Designing an antibody against a helical face of chorismate mutase

The target was a chorismate mutase from Candidatus Marinimicrobia, possibly a single domain of the full protein. Its site was helical and mixed hydrophobic, polar and charged side chains. The binder was an antibody Fv. All structures and outcomes here were computed, so even plausible effects on binding remain unmeasured predictions.

Target sequence: MDRIKEIRKAIDSIDTDLLKLLNDRAQLAIELGEIKNELGLAIYDPTREREIIKMMLSKNDGPLDNQAVVGLFQRIIDESRRVEKFSVSSDKNITAKNKQRESK

Starting design: VH: EVKLVESGGGLVQPGGSLKLSCATSGFDFGFHTMYWVRQNSEKRLEWVAFIMSSETVKFYADIVKGRFTISRDNAKNTLYLQMSRLKSEDTAMYYCTRYELKLDPPQGVIKYLIDWGQGTLVTVSA VL: DIQMTQTTSSLSASLGDRVTISCRASQDIKRRLNWYQQKPDGTVKLLIFYRNKLQSGVPSRFSGSGSGTDYSLTISNLEQEDIATYFCQQHRLLSTTFGGGTKLEIL

Co-folded model of the target and the binder:
Amino acid sequence: MDRIKEIRKAIDSIDTDLLKLLNDRAQLAIELGEIKNELGLAIYDPTREREIIKMMLSKNDGPLDNQAVVGLFQRIIDESRRVEKFSVSSDKNITAKNKQRESK
Amino acid sequence: EVKLVESGGGLVQPGGSLKLSCATSGFDFGFHTMYWVRQNSEKRLEWVAFIMSSETVKFYADIVKGRFTISRDNAKNTLYLQMSRLKSEDTAMYYCTRYELKLDPPQGVIKYLIDWGQGTLVTVSA
Amino acid sequence: DIQMTQTTSSLSASLGDRVTISCRASQDIKRRLNWYQQKPDGTVKLLIFYRNKLQSGVPSRFSGSGSGTDYSLTISNLEQEDIATYFCQQHRLLSTTFGGGTKLEIL
Repeated sequence: MDRIKEIRKAIDSIDTDLLKLLNDRAQLAIELGEIKNELGLAIYDPTREREIIKMMLSKNDGPLDNQAVVGLFQRIIDESRRVEKFSVSSDKNITAKNKQRESK
Repeated sequence: EVKLVESGGGLVQPGGSLKLSCATSGFDFGFHTMYWVRQNSEKRLEWVAFIMSSETVKFYADIVKGRFTISRDNAKNTLYLQMSRLKSEDTAMYYCTRYELKLDPPQGVIKYLIDWGQGTLVTVSA
Repeated sequence: DIQMTQTTSSLSASLGDRVTISCRASQDIKRRLNWYQQKPDGTVKLLIFYRNKLQSGVPSRFSGSGSGTDYSLTISNLEQEDIATYFCQQHRLLSTTFGGGTKLEIL
């Protein structure tokens, strides 16, 4: 019982640190999206996304297997793309039609 | 009540060093990006550096790169600014500020400095 | 970097007056414009963010407007406590910049 509580507290601490790292990453994605918007560049960069996955797999020493790492980082990348899109000004892109098309 | 209390300012000769601190309370410090902003004798405000919540992502204004180091201790709710090779143009009131970012459709991204400390004065004079 | 200009550095007005403080950006900042109030004792607080959104606790006599490169802060029905210097700030870019400030005095 006491050992289980100790381990759960440690996991809670790790989860808190993960949340901070994920939100810092999202803030950088927002900054990147604002730069891309100013320069007229596309948000979606599949070459970069594949590079991120490849780099994470090259560094993976377990205990998560490579399939788990791909799944987790793909989800992180997907959410980053979503927040990156919010960098686009309402003056240029936000309308009911544009929002409906983006959600499809 | 949110409190941001800067300290460590003072008089220093050109080329000298000084370390500023900002003690915080009343908010969850470890989850907020924090800024240093300074105000010179002409009352101009300019950002100096910011550090994100994980303690590792840091950005600096070009005029202080290589001379200043921002850091934080999330366990102590404290923000720091190590200043080295100080110049007369670094003379300013240095403010600790809390950054906030909102995603607000349809407006998009909204960013601002929501809380400011009282400042600590740094004077660089020969 | 985006330069922010407040051409009026000092402004005098009477209690009850309506004043407008202008701020101009060197390029389109897409309404990412904030206003800060600095009291004579040096205390700084956020008044308005994203052009016209009032921060909690800020009296409704403060309002903001503008778009593109031209923005303004309007203070209606001036009160003694409004003696302060007002700064605009763009935060469209990572490198945020401030206007030079407009000092408001009440006659």

Numbering runs sequentially along each chain, rather than by an antibody scheme. Binder residues are marked VH or VL, and unmarked residues belong to the target. The parent sequence means the best design up to that point, against which each new one was compared.

At the start, CDR-H1 and CDR-H2 covered the stretch from Thr16 to Leu28. CDR-H3 reached Ile30, Val83 and Phe86, with VH Lys111 forming salt bridges to Glu31 and Glu34. VL lay alongside Glu31 and Glu38.

The first design combined VH Ser53Gly and VH Leu101Asn and ranked lower than the parent sequence. In CDR-H2, glycine kept the backbone hydrogen bond to Asp24 but lost the one made by the serine hydroxyl. In CDR-H3, polar asparagine gave up leucine's hydrophobic contact with Ile30. VL Asp28 also came near the like-charged Asp91. Any of these could have contributed.

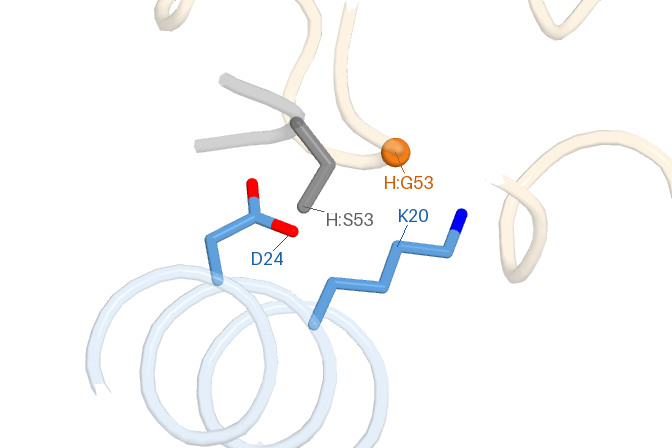
VH Ser53Gly beside Lys20 and Asp24, with the old side chain gray, the new one orange and target residues blue. The close-ups each come from a single predicted structure, whose polar contacts are dashed; only those that persist from model to model count as bonds in the text.

With VH Pro105Met, VL Arg92His and VL Leu94Lys, the ranking hardly moved. Methionine lay against Phe86 as proline had. In CDR-L3, histidine lost arginine's contact with Glu38, and lysine only grazed Glu31, forming no salt bridge despite its opposite charge. New contacts from VH Val109 and VL Leu93 to Glu34 may have offset the losses.

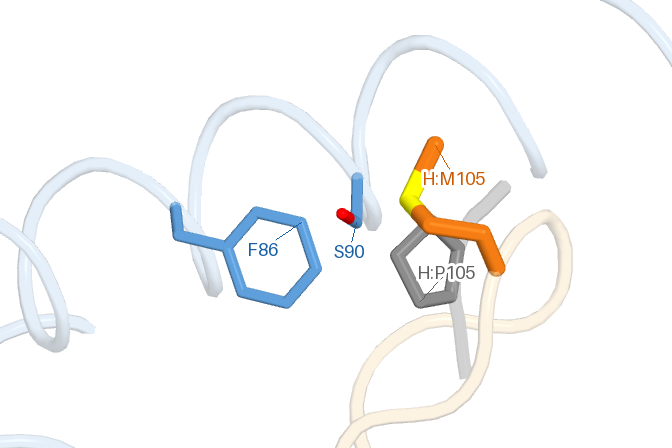
VH Pro105Met near Phe86 and Ser90, with the old binder laid onto the new pose.

VL Tyr50Met with VL Leu94Val gave a comparable predicted binder. Neither residue at VL position 50, in CDR-L2, engaged the target consistently, and valine rested against Glu31 as leucine had. A smaller hydrophobic side chain apparently sufficed there.

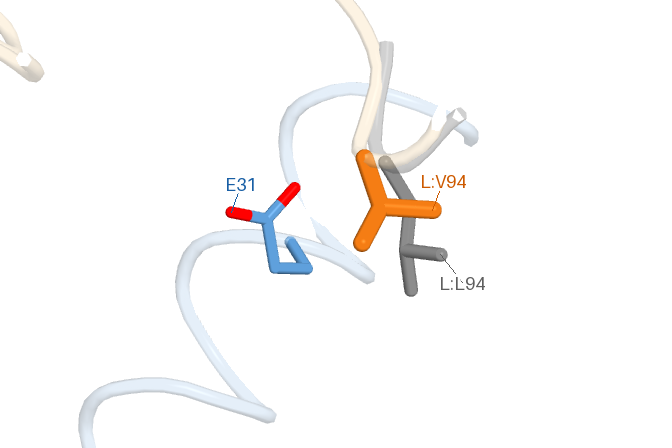
VL Leu94Val next to Glu31.

A design carrying VH Gly30Gln and VH Tyr99Arg was a poorer predicted binder. In CDR-H1, glutamine added packing and a hydrogen bond to Lys20, which glycine had scarcely reached. In CDR-H3, arginine replaced tyrosine's packing against Gln27 with a hydrogen bond. However, VH Phe31 lost Leu19 and VH Leu101 lost Ile30, so the polar gains may have come at the expense of hydrophobic burial.

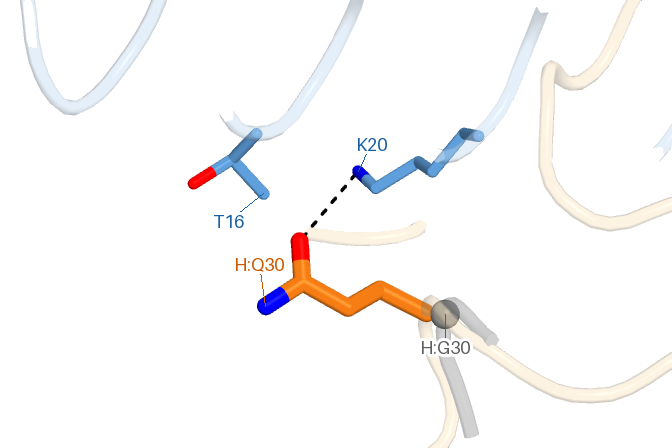
VH Gly30Gln with Thr16 and Lys20.

VH Ser54Leu and VH Tyr99Val together ranked level with the parent sequence. In CDR-H2, leucine contacted Asp17 and Leu21 but gave up serine's hydrogen bonds to Asp24, while valine fell short of Gln27. The binder repositioned, losing the VH Thr33 hydrogen bond to Gln27 and gaining packing elsewhere. Those hydrogen bonds therefore seemed replaceable, at least in this pose.

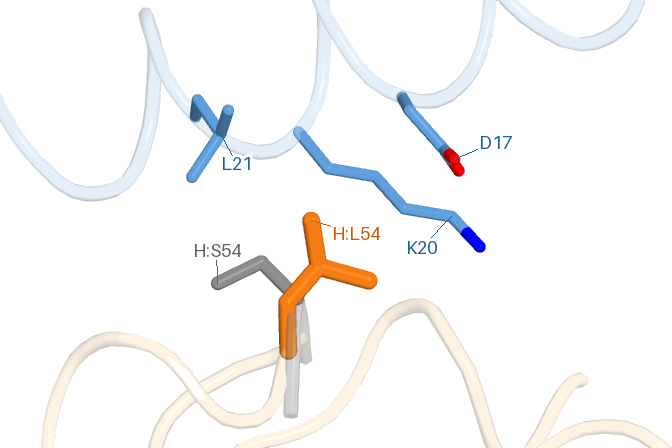
VH Ser54Leu among Asp17, Lys20 and Leu21, with the old binder superimposed on the new pose.

The pair VH Met52Glu and VH Ser53Tyr ranked far lower. The complex could not be modelled reliably, so the new contacts were unknown. The methionine, in CDR-H2, had lain across Asp24, Gln27 and Leu28, and the serine had bonded to Asp24. Glutamate beside an aspartate and a leucine would plausibly suffer both repulsion and burial of its charge, though this design could not separate the two changes.

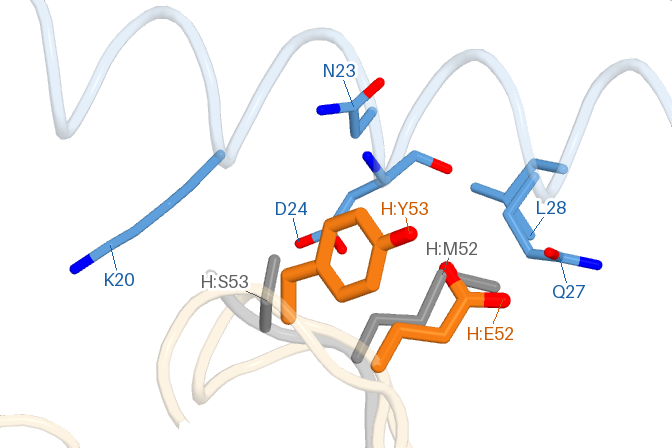
VH Ser53Tyr and VH Met52Glu with Lys20, Asn23, Asp24, Gln27 and Leu28.

VH Thr33Gln plus VH Tyr99Ser made a poorer predicted binder. Glutamine preserved threonine's hydrogen bond from CDR-H1 to Gln27, but serine did not replace the tyrosine's packing. The binder settled differently, and VH Phe31, VH Ser53 and VH Val57 lost contacts with Leu19, Asp24 and Leu28, respectively. The longer glutamine may have kept its bond only by displacing the surrounding loops.

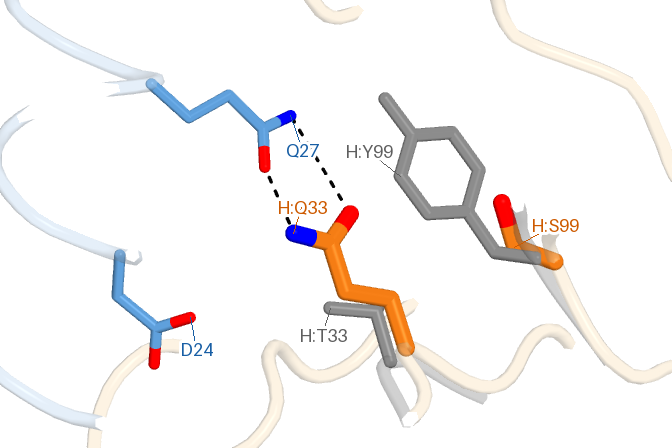
VH Thr33Gln and VH Tyr99Ser near Asp24 and Gln27, with the old binder overlaid on the new pose.

Changes VH Phe31Tyr and VH Ser54Asn produced a design that ranked lower. Asparagine reproduced serine's contacts with Leu21 and Asp24. Tyrosine, in CDR-H1, retained Lys20 but lost Thr16 and Leu19, and VH Val57 came away from Leu28. One reading is that the added hydroxyl suited this partly hydrophobic patch poorly.

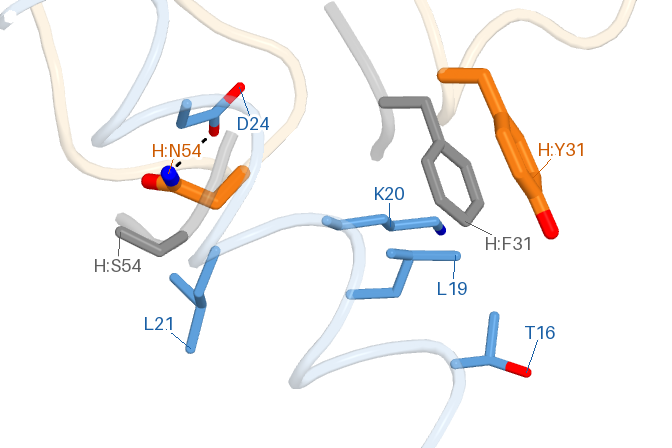
VH Ser54Asn and VH Phe31Tyr with Thr16, Leu19, Lys20, Leu21 and Asp24.

Combining VH Ser54Asp, VH Tyr99Arg and VL Arg32Tyr gave a much poorer predicted binder. No dependable binding geometry emerged. Aspartate put a negative charge where serine had bonded to Asp24, making repulsion a reasonable suspect. Yet VH Arg99 had already appeared in a lower-ranked design, and the effect of replacing the CDR-L1 arginine, which had no stable target partner, was unknown.

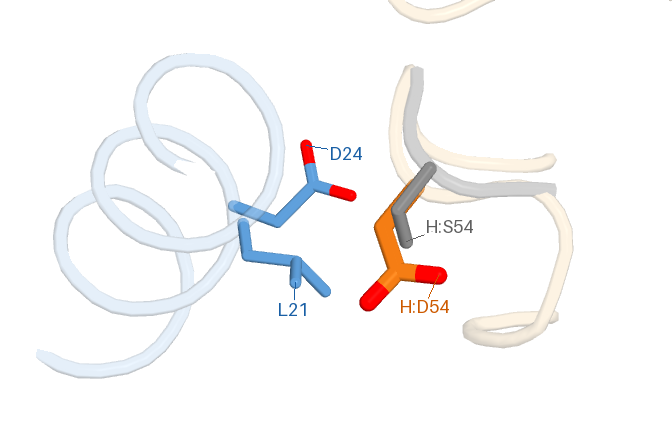
VH Ser54Asp near Leu21 and Asp24, with the variant laid onto the earlier design's pose.

The design with VH Pro106Asp and VH Gln107Leu ranked higher and became the parent sequence. Both CDR-H3 positions stayed at the fringe: aspartate brushed Ser90 and Ile94 as proline had, and leucine brushed Asp91 as well as the Ser90 that glutamine had reached. VH Pro105 lost Phe86, and VL Arg92 lost Glu38. The contacts did not explain the gain.

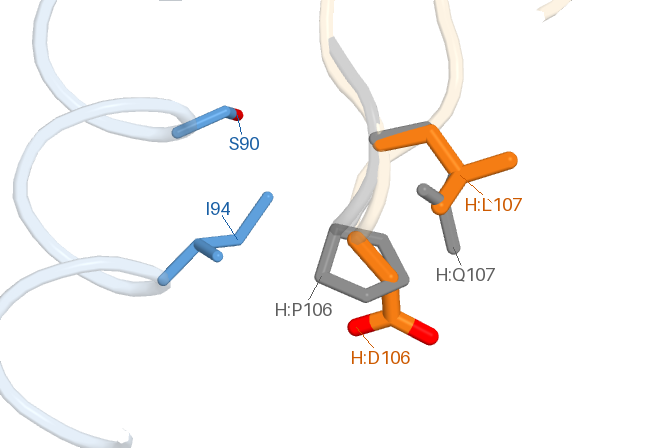
VH Pro106Asp and VH Gln107Leu beside Ser90 and Ile94.

On this parent sequence, VH Asp104Met and VL Lys30Ala left the ranking essentially unchanged. Methionine in CDR-H3 only skimmed Phe86, much like aspartate, and alanine in CDR-L1 dropped lysine's faint contacts with Asn37 and Asp91. VL Arg32 and VL Arg92 gained salt bridges to Glu34 without evident net benefit.

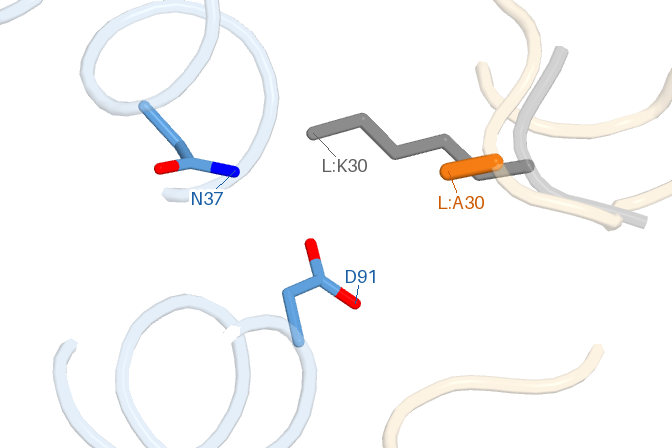
VL Lys30Ala near Asn37 and Asp91.

VH Met52Ser, VH Leu103Asp and VH Asp104Asn ranked far below the parent sequence. Serine offered a hydrogen bond to Asp24 in place of methionine's broad packing. Aspartate abandoned the CDR-H3 leucine's contacts with Ile30 and Val83 and hardly reached Phe86, while asparagine remained peripheral. The binder moved and formed other hydrogen bonds, which apparently could not make up for the lost hydrophobic surface.

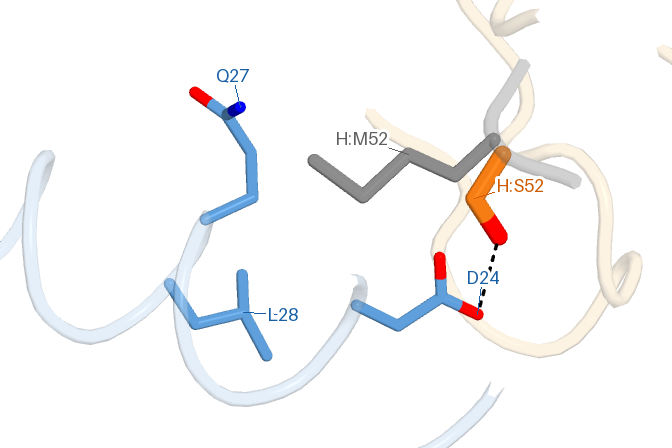
VH Met52Ser with Asp24, Gln27 and Leu28.

VH Gly30Asn with VH Asp104Asn was neither a better nor a poorer predicted binder. Like glutamine earlier, VH Asn30 lay against Lys20 and hydrogen-bonded to it, again without an overall gain. VH Asn104 stayed marginal near Phe86, suggesting that it had contributed little to the preceding design's large drop.

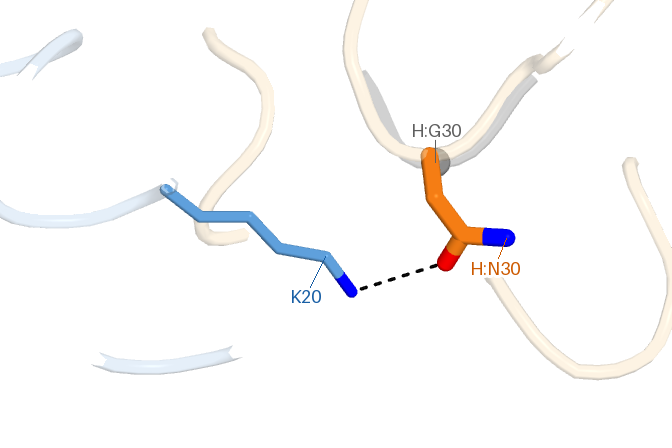
VH Gly30Asn next to Lys20.

VH Ser53Tyr paired with VL Leu94Met yielded a better predicted binder, and both changes were carried forward. Tyrosine surrendered serine's side-chain bond to Asp24 but kept the backbone bond and spread its ring over Lys20, Asn23 and Gln27. Methionine retained the packing against Glu31 and added a backbone hydrogen bond, while VL Arg32 and VL Arg92 formed salt bridges to Glu34. Credit could not be divided, but tyrosine's fit here pointed to VH Met52Glu as the likelier problem in their earlier pairing.

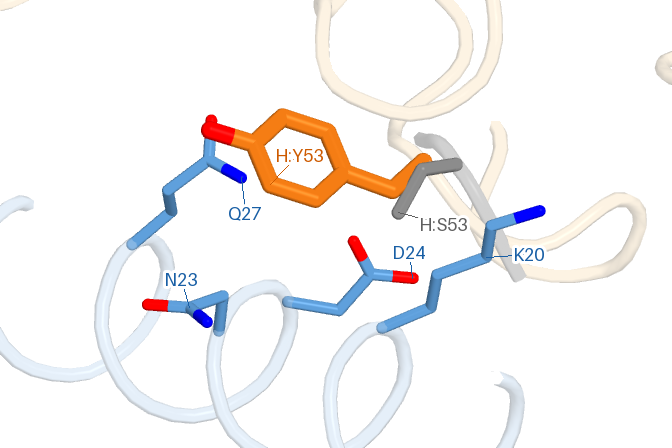
VH Ser53Tyr with Lys20, Asn23, Asp24 and Gln27.

Adding VH Glu55Gly, VH Lys102Arg and VH Asp104Val gave a design that ranked higher and took over as the parent sequence. Glycine in CDR-H2 came just within reach of Asp24, position 102 in CDR-H3 stayed clear of the target, and valine only grazed Phe86. VH Ser54 regained a contact with Leu21 lost in the previous step. Removing negative charge near an acidic surface may have helped, although replacements of VH Asp104 had accompanied no gain before.

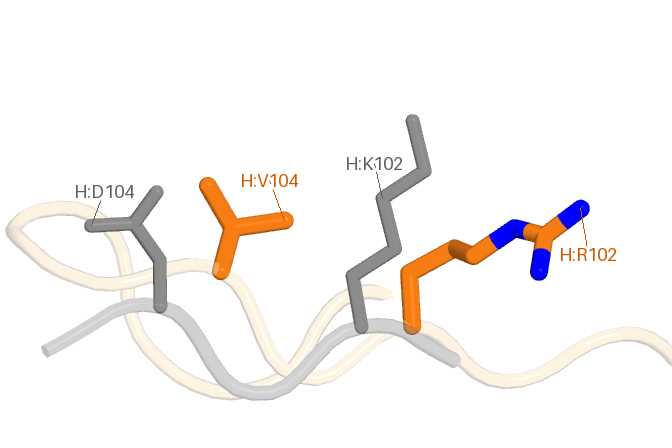
VH Asp104Val and VH Lys102Arg, with no target residue close enough to be drawn.

VH Thr33Leu and the reversion VH Tyr53Ser resulted in a poorer predicted binder. Leucine could not make threonine's hydrogen bond to Gln27. Serine recovered its side-chain bond to Asp24 but forfeited the ring's packing, and VH Val57 lost Leu28. This was consistent with a preference for the aromatic ring, the small polar threonine, or both.

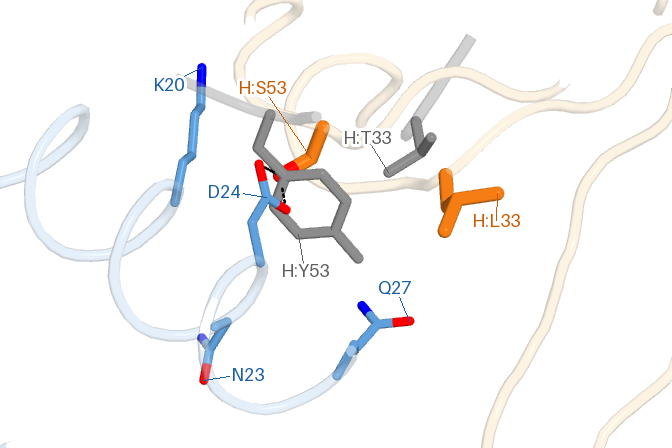
VH Tyr53Ser and VH Thr33Leu with Lys20, Asn23, Asp24 and Gln27.

The combination of VH Tyr53Gly and VH Leu103Tyr ranked lower. Glycine kept only the backbone bond to Asp24. VH Tyr103 contacted Phe86 but not Ile30 or Val83, and VL Arg92 lost its salt bridge to Glu34. Branched leucine probably fitted this hydrophobic cluster better than a flat ring, though the missing VH Tyr53 could also account for the drop.

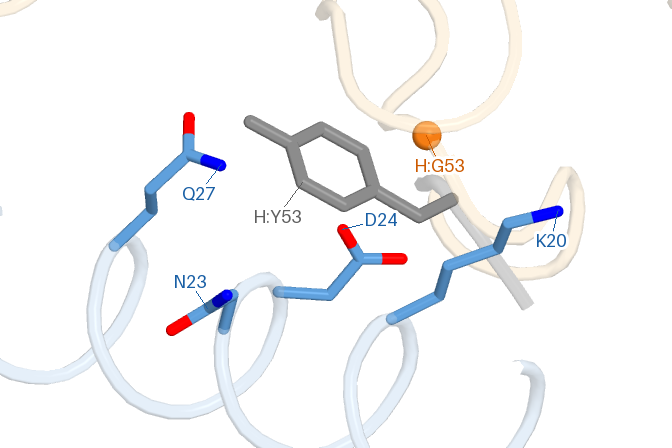
VH Tyr53Gly near Lys20, Asn23, Asp24 and Gln27.

VH Thr56Arg with VL Leu93Ser ranked about even with the parent sequence, which was retained. Arginine, like threonine, stayed at the edge of the site near Leu21. Serine lost the CDR-L3 leucine's contacts with Glu31, Glu34 and Ile35, and the VL salt bridges to Glu34 and the VL Gln27 hydrogen bond to Glu38 disappeared. Such losses at no clear cost suggested that VL played a supporting role.

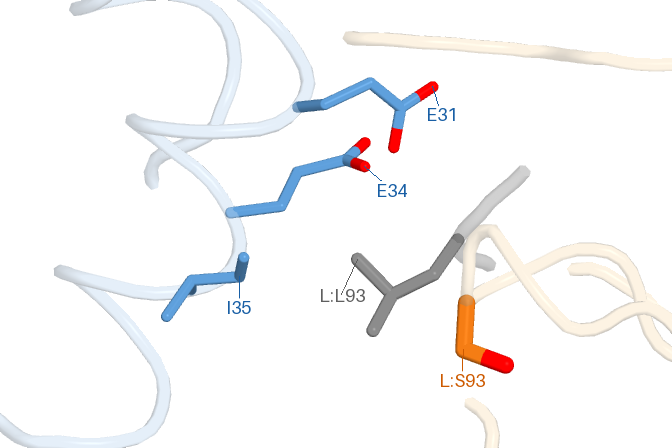
VL Leu93Ser with Glu31, Glu34 and Ile35.

The best design overall carried VH Ser53Tyr, VH Glu55Gly, VH Lys102Arg, VH Asp104Val, VH Pro106Asp, VH Gln107Leu and VL Leu94Met. It was a far better predicted binder than the starting design, and its interface was modelled with confidence.

Final design: VH: EVKLVESGGGLVQPGGSLKLSCATSGFDFGFHTMYWVRQNSEKRLEWVAFIMYSGTVKFYADIVKGRFTISRDNAKNTLYLQMSRLKSEDTAMYYCTRYELRLVPDLGVIKYLIDWGQGTLVTVSA VL: DIQMTQTTSSLSASLGDRVTISCRASQDIKRRLNWYQQKPDGTVKLLIFYRNKLQSGVPSRFSGSGSGTDYSLTISNLEQEDIATYFCQQHRLMSTTFGGGTKLEIL

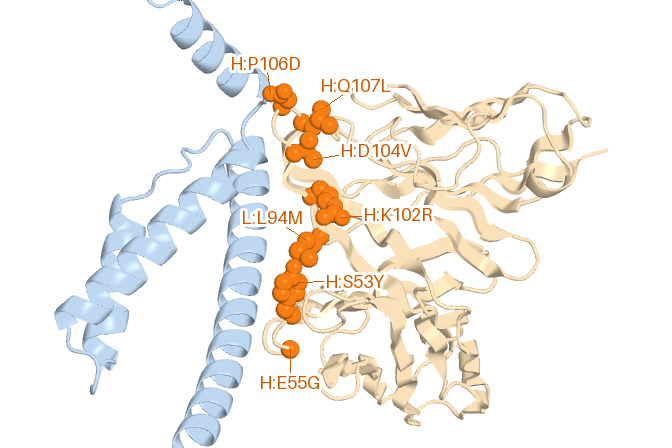
The whole final complex, with the target pale blue, the binder pale orange and side chains that differ from the start as orange spheres.

Since changes came in groups, preferences at single positions were inferences. The predictions favored an interface carried by hydrophobic and aromatic VH side chains: VH Phe31 over Thr16, Leu19 and Lys20; VH Met52 across Asp24, Gln27 and Leu28; VH Tyr53 along Lys20, Asn23 and Gln27; VH Leu101 against Ile30; and VH Leu103 among Ile30, Val83 and Phe86. VH Val57 and VH Phe59 also covered Leu28. Small hydroxyl side chains suited the polar center, with VH Thr33 bonding to Gln27 and VH Ser54 to Asp24. VH Lys111, VL Arg32 and VL Arg92 complemented the acidic patch of Glu31, Glu34 and Glu38, although the VL salt bridges appeared dispensable.

The predictions disfavored designs that put acidic side chains at VH positions 52 or 54 beside Asp24, polar ones at VH positions 31, 52, 101 or 103, larger ones at VH position 33, or glycine at VH position 53. An extra hydrogen bond generally did not repay lost hydrophobic packing.